Side-chain replacements in a minibinder against ribosomal protein S20

An arginine stands at the end of a helix in our target, the 40S ribosomal protein S20 from Microsporidia. It offers a binder both a positive charge and a long side chain to lie against, and beside it a nonpolar patch stretches from the helix to a beta strand.

Here is the target sequence: MDVEMKKQDIDVASTMETMKVCIDMASLEEKQINKVCREFYEYGKTFIDDLQRETVLPKKVESITTLRNPSGQGTKKWSRYKMIVHLRNFYLEATHQQLEKVVQFLRNFPHVEINLSIQN

And here is our starting minibinder, 65 residues long: QHSPKILEIYFSRASKENLRQFEELEKEVKNMPALRPLTNFLLREFLEAVEKGKFFYMRITIIKQ

Every structure and effect we consider is a prediction, and none rests on a binding measurement.

The binder lays its second strand along target residues I114 to I118, while its second helix faces the target helix that runs from H96 to that arginine, R107. We compare each variant with the parent, meaning the best design so far.

We begin with F56R, in a binder loop where the phenylalanine rests against target R107. Predicted affinity decreases. The variant has no reliable pose, so we cannot describe its contacts, but placing a positive charge next to another is a likely cost.

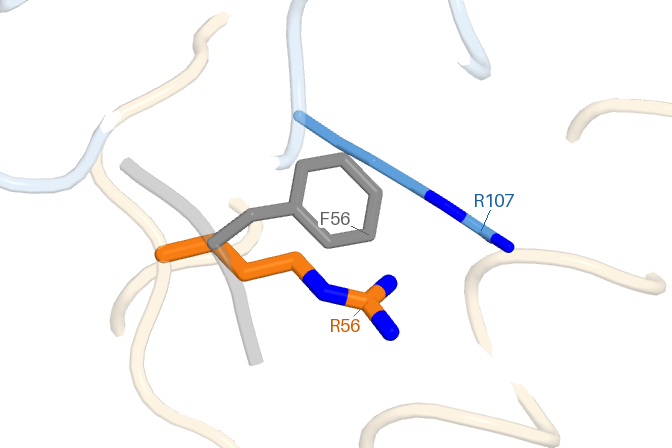
F56R is shown beside target R107, with the old side chain in gray, the new one in orange and the target residue in blue. Each close-up shows one of several predicted models, with close polar atoms joined by dashes; the text counts only contacts that most of the models share.

I62R changes an isoleucine on the binder's second strand that only grazes target I118. The modelled interaction gets weaker, and the binder's placement becomes uncertain. A charged side chain may be unwelcome by this nonpolar residue, or the strand may miss the support of isoleucine.

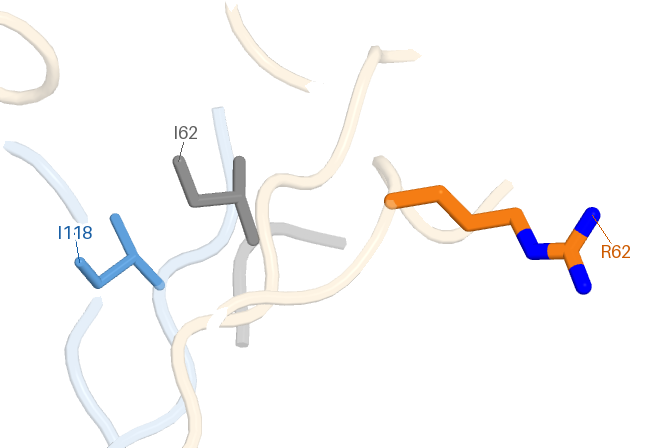
The I62R variant is laid onto the parent's pose, near target I118.

On the same strand we try R59K. The arginine pairs through its backbone with target I114 and L116, and it both touches and hydrogen-bonds to target N115. Predicted affinity is essentially unchanged, so we keep the parent. Lysine preserves the pairing and the packing but loses the bond to N115, which suggests that this bond adds little.

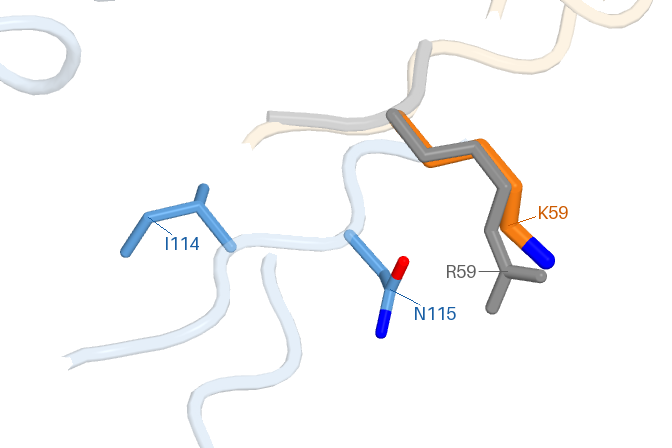
R59K appears with target I114 and N115.

Now consider L38Q+T61M. In the binder's second helix, L38 lies against target I118 and has a backbone hydrogen bond to H96, while binder T61 pairs with target L116 and I118. The modelled interaction gets much weaker, with no dependable pose. Glutamine could be too polar for the leucine's place, or methionine could suit the strand less than threonine does. We cannot separate the two effects.

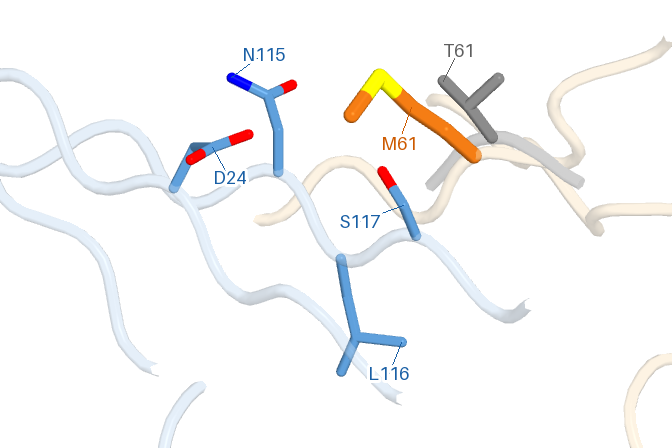
The T61M replacement is shown with target D24, N115, L116 and S117.

M58I alters a binder strand residue that reaches in among target V103, L106, R107 and I114. We see a decrease in predicted affinity. The new contacts are uncertain, but isoleucine is shorter and branches near the backbone, so it may fail to reach where flexible methionine does.

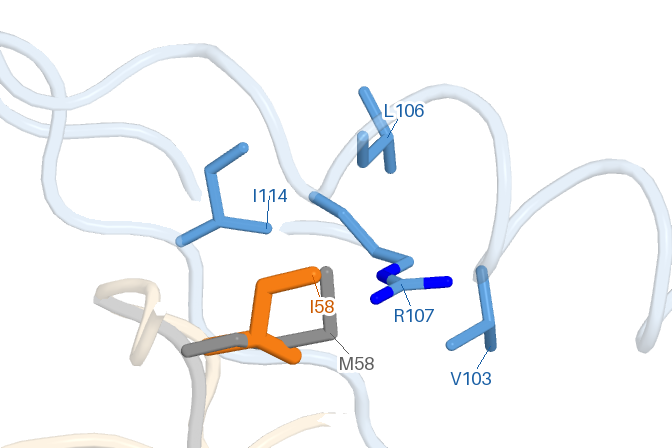
M58I is drawn among target V103, L106, R107 and I114.

M58W offers that same pocket a large aromatic ring in place of the methionine. The modelled interaction weakens, again without a trustworthy pose. Taken together, these two variants suggest that the pocket selects for shape, and that being hydrophobic is not enough.

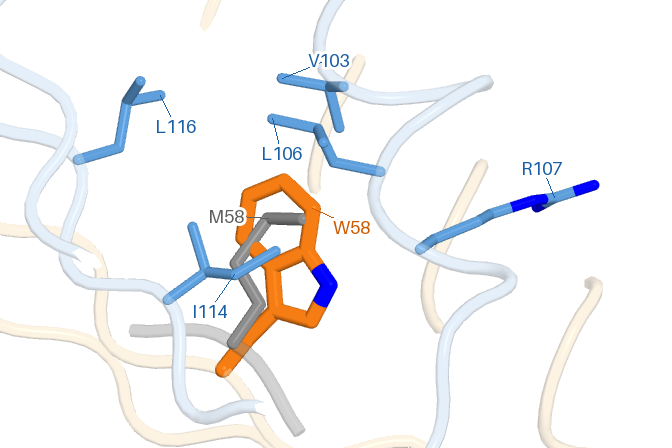
M58W is drawn among target V103, L106, R107, I114 and L116.

Back on the binder's second helix, E45K replaces a glutamate that hydrogen-bonds to target Q104 and forms a salt bridge with R107. Predicted affinity goes down. We cannot place the lysine with confidence, though reversing the charge presumably turns attraction to R107 into repulsion.

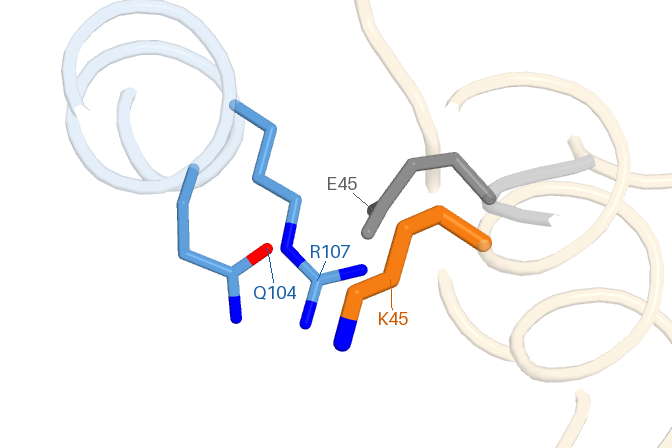
E45K appears with target Q104 and R107.

With F56E, the binder ring that leans on target R107 gives way to a negative charge. The result is a weaker modelled interaction, and no clear pose emerges. Since both charges fare worse than phenylalanine here, what probably matters is a flat surface against the arginine.

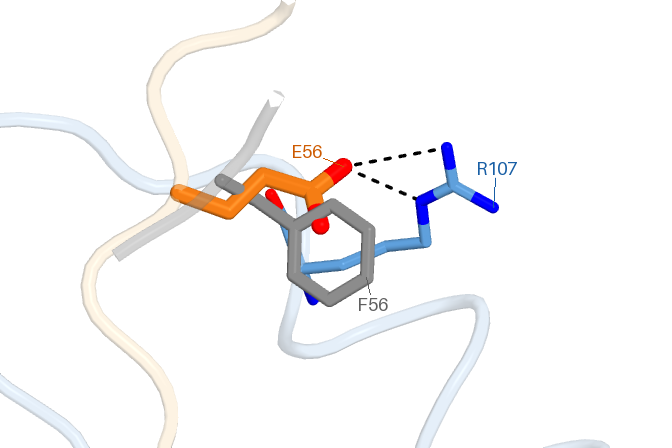
F56E is shown next to target R107.

One step along the binder loop is Y57P. The tyrosine touches target E113 and makes a backbone hydrogen bond with I114. Predicted affinity increases, and this variant becomes the parent. Proline retains both contacts and also meets target P110. Its ring restricts the backbone, which may hold the loop in a shape ready for strand pairing.

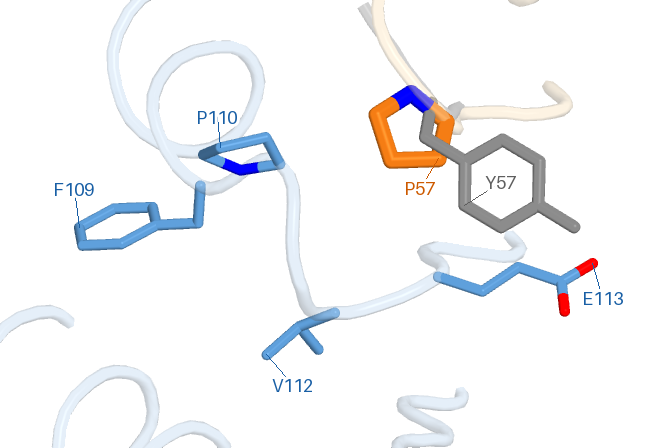
Y57P is shown with target F109, P110, V112 and E113.

F41N replaces a ring on the binder's second helix that lies across target E100, V103 and Q104. Predicted affinity decreases sharply. There is no reliable pose to inspect, but small, polar asparagine is unlikely to cover the valine and the neighboring side-chain stems as phenylalanine does.

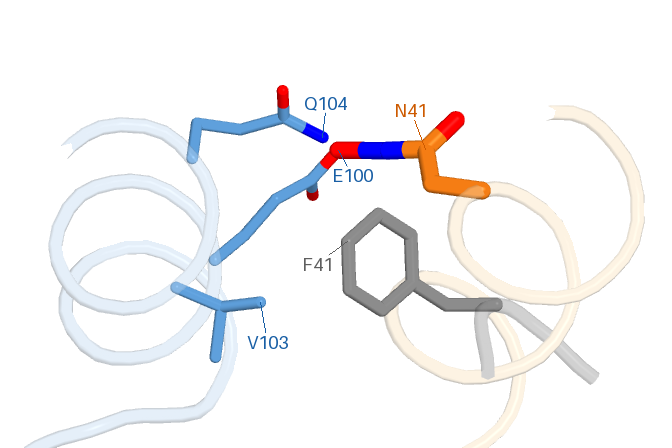
F41N appears with target E100, V103 and Q104.

Y10D takes us to the binder's first strand, where the tyrosine has no lasting contact with the target. The modelled interaction gets stronger, and we carry Y10D forward. Aspartate makes no steady contact either, and elsewhere binder R59 stops packing against target N115. These contacts do not explain the gain.

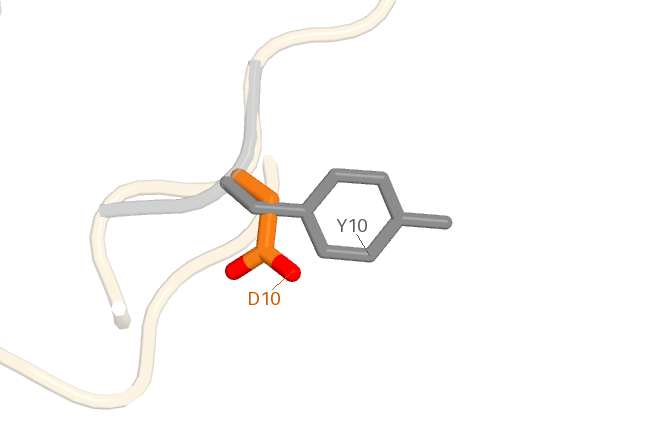
Y10D is shown with no target residue close enough to draw.

In a binder loop, M32Q replaces a methionine that just brushes target N120. Predicted affinity stays about level, and the parent stands. Glutamine does form a hydrogen bond to N120, but such a bond may merely take the place of one made with water.

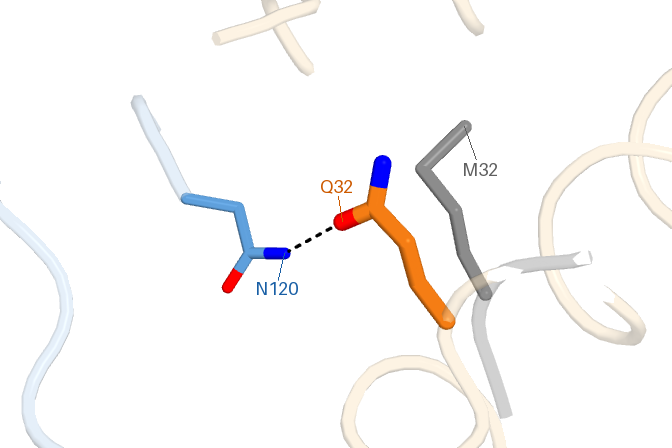
M32Q is drawn beside target N120.

I63V trims a binder strand residue whose backbone, in this parent, bonds with target I118 and N120. The modelled interaction becomes weaker. Valine maintains that pairing and even adds packing against target Q119, so the contacts offer no clear reason for the loss.

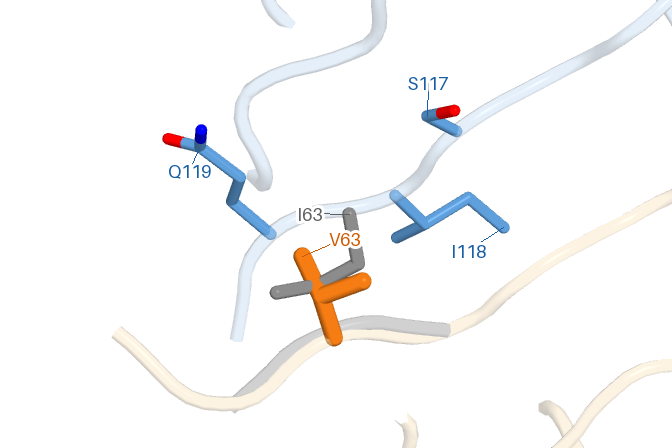
I63V appears with target S117, I118 and Q119.

Next door, K64V replaces a binder lysine that does not steadily engage the target. We get an increase in predicted affinity, and K64V joins the parent. Valine also lacks a steady contact, and binder I63 loses its backbone bond to target N120. Valine's preference for beta strands might steady the binder, although the contacts themselves do not account for the result.

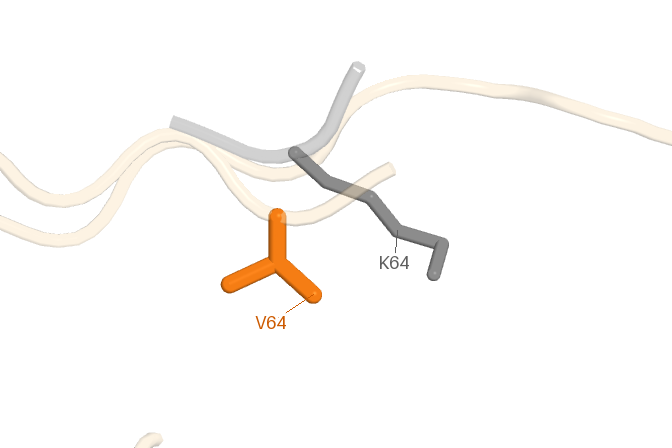
K64V is shown without target residues, as none lies near enough.

L7F+F46Y changes the binder's first strand and second helix, at positions with no persistent target contact. The modelled interaction strengthens, and both replacements go forward. Neither new ring settles against the target, but binder P33 now meets target S14, and binder A34 meets target E17 and M19. Altered packing within the binder may bring this region closer, though we cannot credit either replacement alone.

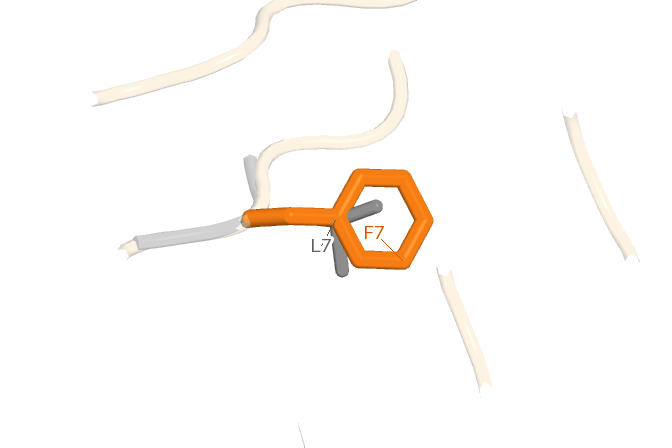
The L7F replacement is shown, with no target residue within drawing range.

We return to the binder's second helix with L38M. In the current parent, the leucine nestles against target M19, L99 and I118. Predicted affinity hardly moves, so leucine stays. Methionine keeps L99 and I118 and exchanges M19 for H96. Meanwhile binder I60 takes over from I62 against target I118, and binder M58 loses touch with target L116. This looks like an even trade of packing.

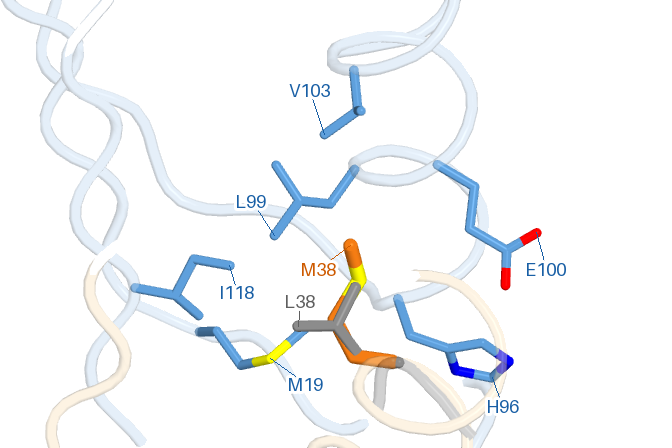
L38M is drawn among target M19, H96, L99, E100, V103 and I118.

Now take I63V on the current parent, where the binder's isoleucine pairs with target I118 and touches Q119. The modelled interaction is about as strong as before, and the parent is retained. Valine keeps those contacts and restores the backbone bond to target N120. The earlier parent already had that bond, so regaining it here may offset whatever valine cost there.

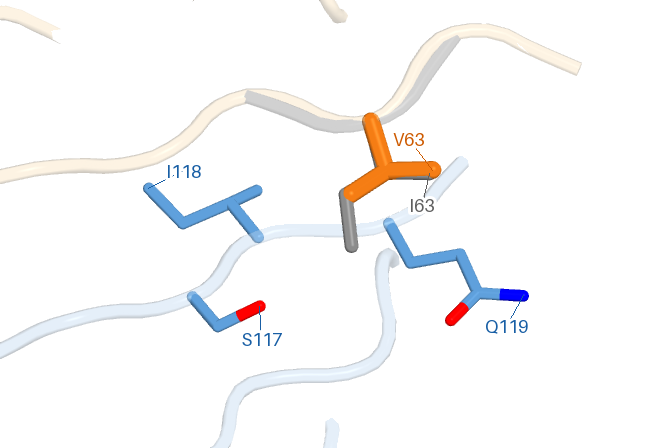
I63V is shown in this parent with target S117, I118 and Q119.

R59W puts a bulky ring on the binder strand, where the arginine's steady contacts are now just its backbone bonds to target I114 and L116. There is a large decrease in predicted affinity, and the pose is left in doubt. Since lysine was tolerated in an earlier parent, this position may need a flexible, positive side chain, perhaps because target E113 is nearby. Tryptophan could also crowd the paired strands.

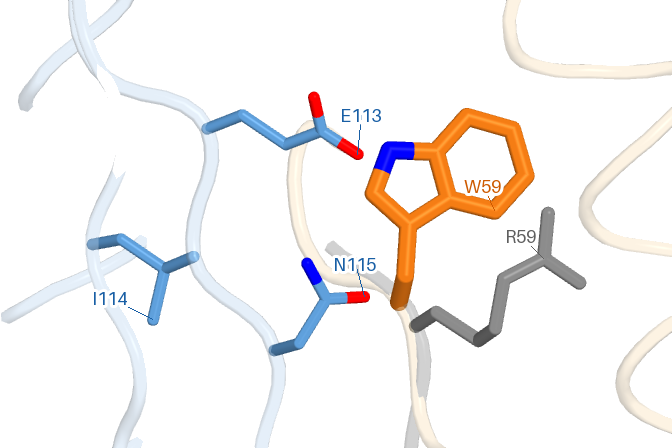
R59W appears with target E113, I114 and N115.

P37K+L38I changes neighbors in the binder's second helix, where proline touches target H96 and leucine touches target M19, L99 and I118. Predicted affinity holds roughly steady, and neither replacement is kept. Lysine stays against H96 and adds a hydrogen bond to target S14, while isoleucine lies against target L99 and E100. As with L38M, binder I60 replaces I62 at target I118, and binder M58 leaves target L116. The gains and losses may simply cancel.

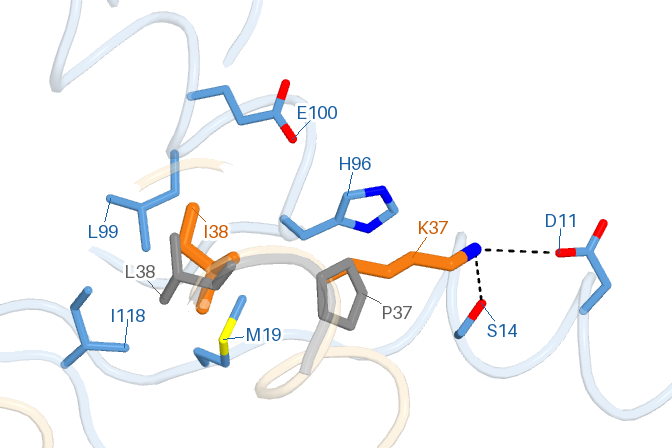
P37K+L38I is drawn with target D11, S14, M19, H96, L99, E100 and I118.

The best design overall is therefore L7F+Y10D+F46Y+Y57P+K64V. Its interface is predicted with confidence, and its modelled interaction is much stronger than that of the starting design.

Here is its sequence: QHSPKIFEIDFSRASKENLRQFEELEKEVKNMPALRPLTNFLLREYLEAVEKGKFFPMRITIIVQ

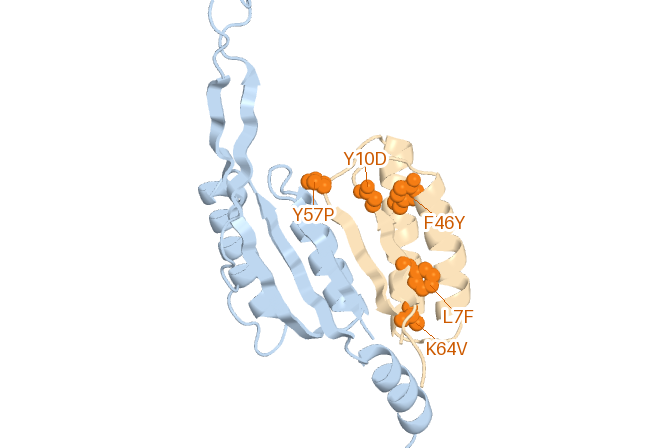
The whole final complex shows the target in pale blue and the binder in pale orange, with side chains that differ from the start as orange spheres.

So what does this target want from a binder? The predictions favor backbone pairing from binder positions 57, 59, 61 and 63 to target I114, L116 and I118. They favor proline at 57 leading into that strand, a flexible methionine at 58 for the pocket by target V103 and L106, and arginine or lysine at 59. Binder I60 and I62 supply further nonpolar contact, and isoleucine is the safer choice at 63.

Against the target helix, the predictions favor binder F41 over target V103, and a nonpolar side chain at binder position 38, where shape seems to matter less. Target R107 is best met by the charge of binder E45 together with the ring of binder F56. Away from direct contact, the favored binder residues are D10, V64 and the pair F7 and Y46, for reasons that remain uncertain.

The predictions argue against a positive charge at binder position 45 or 62, either charge at 56, and a branched or oversized residue at 58. The largest expected losses in affinity come from asparagine at 41, tryptophan at 59, and the combination L38Q+T61M.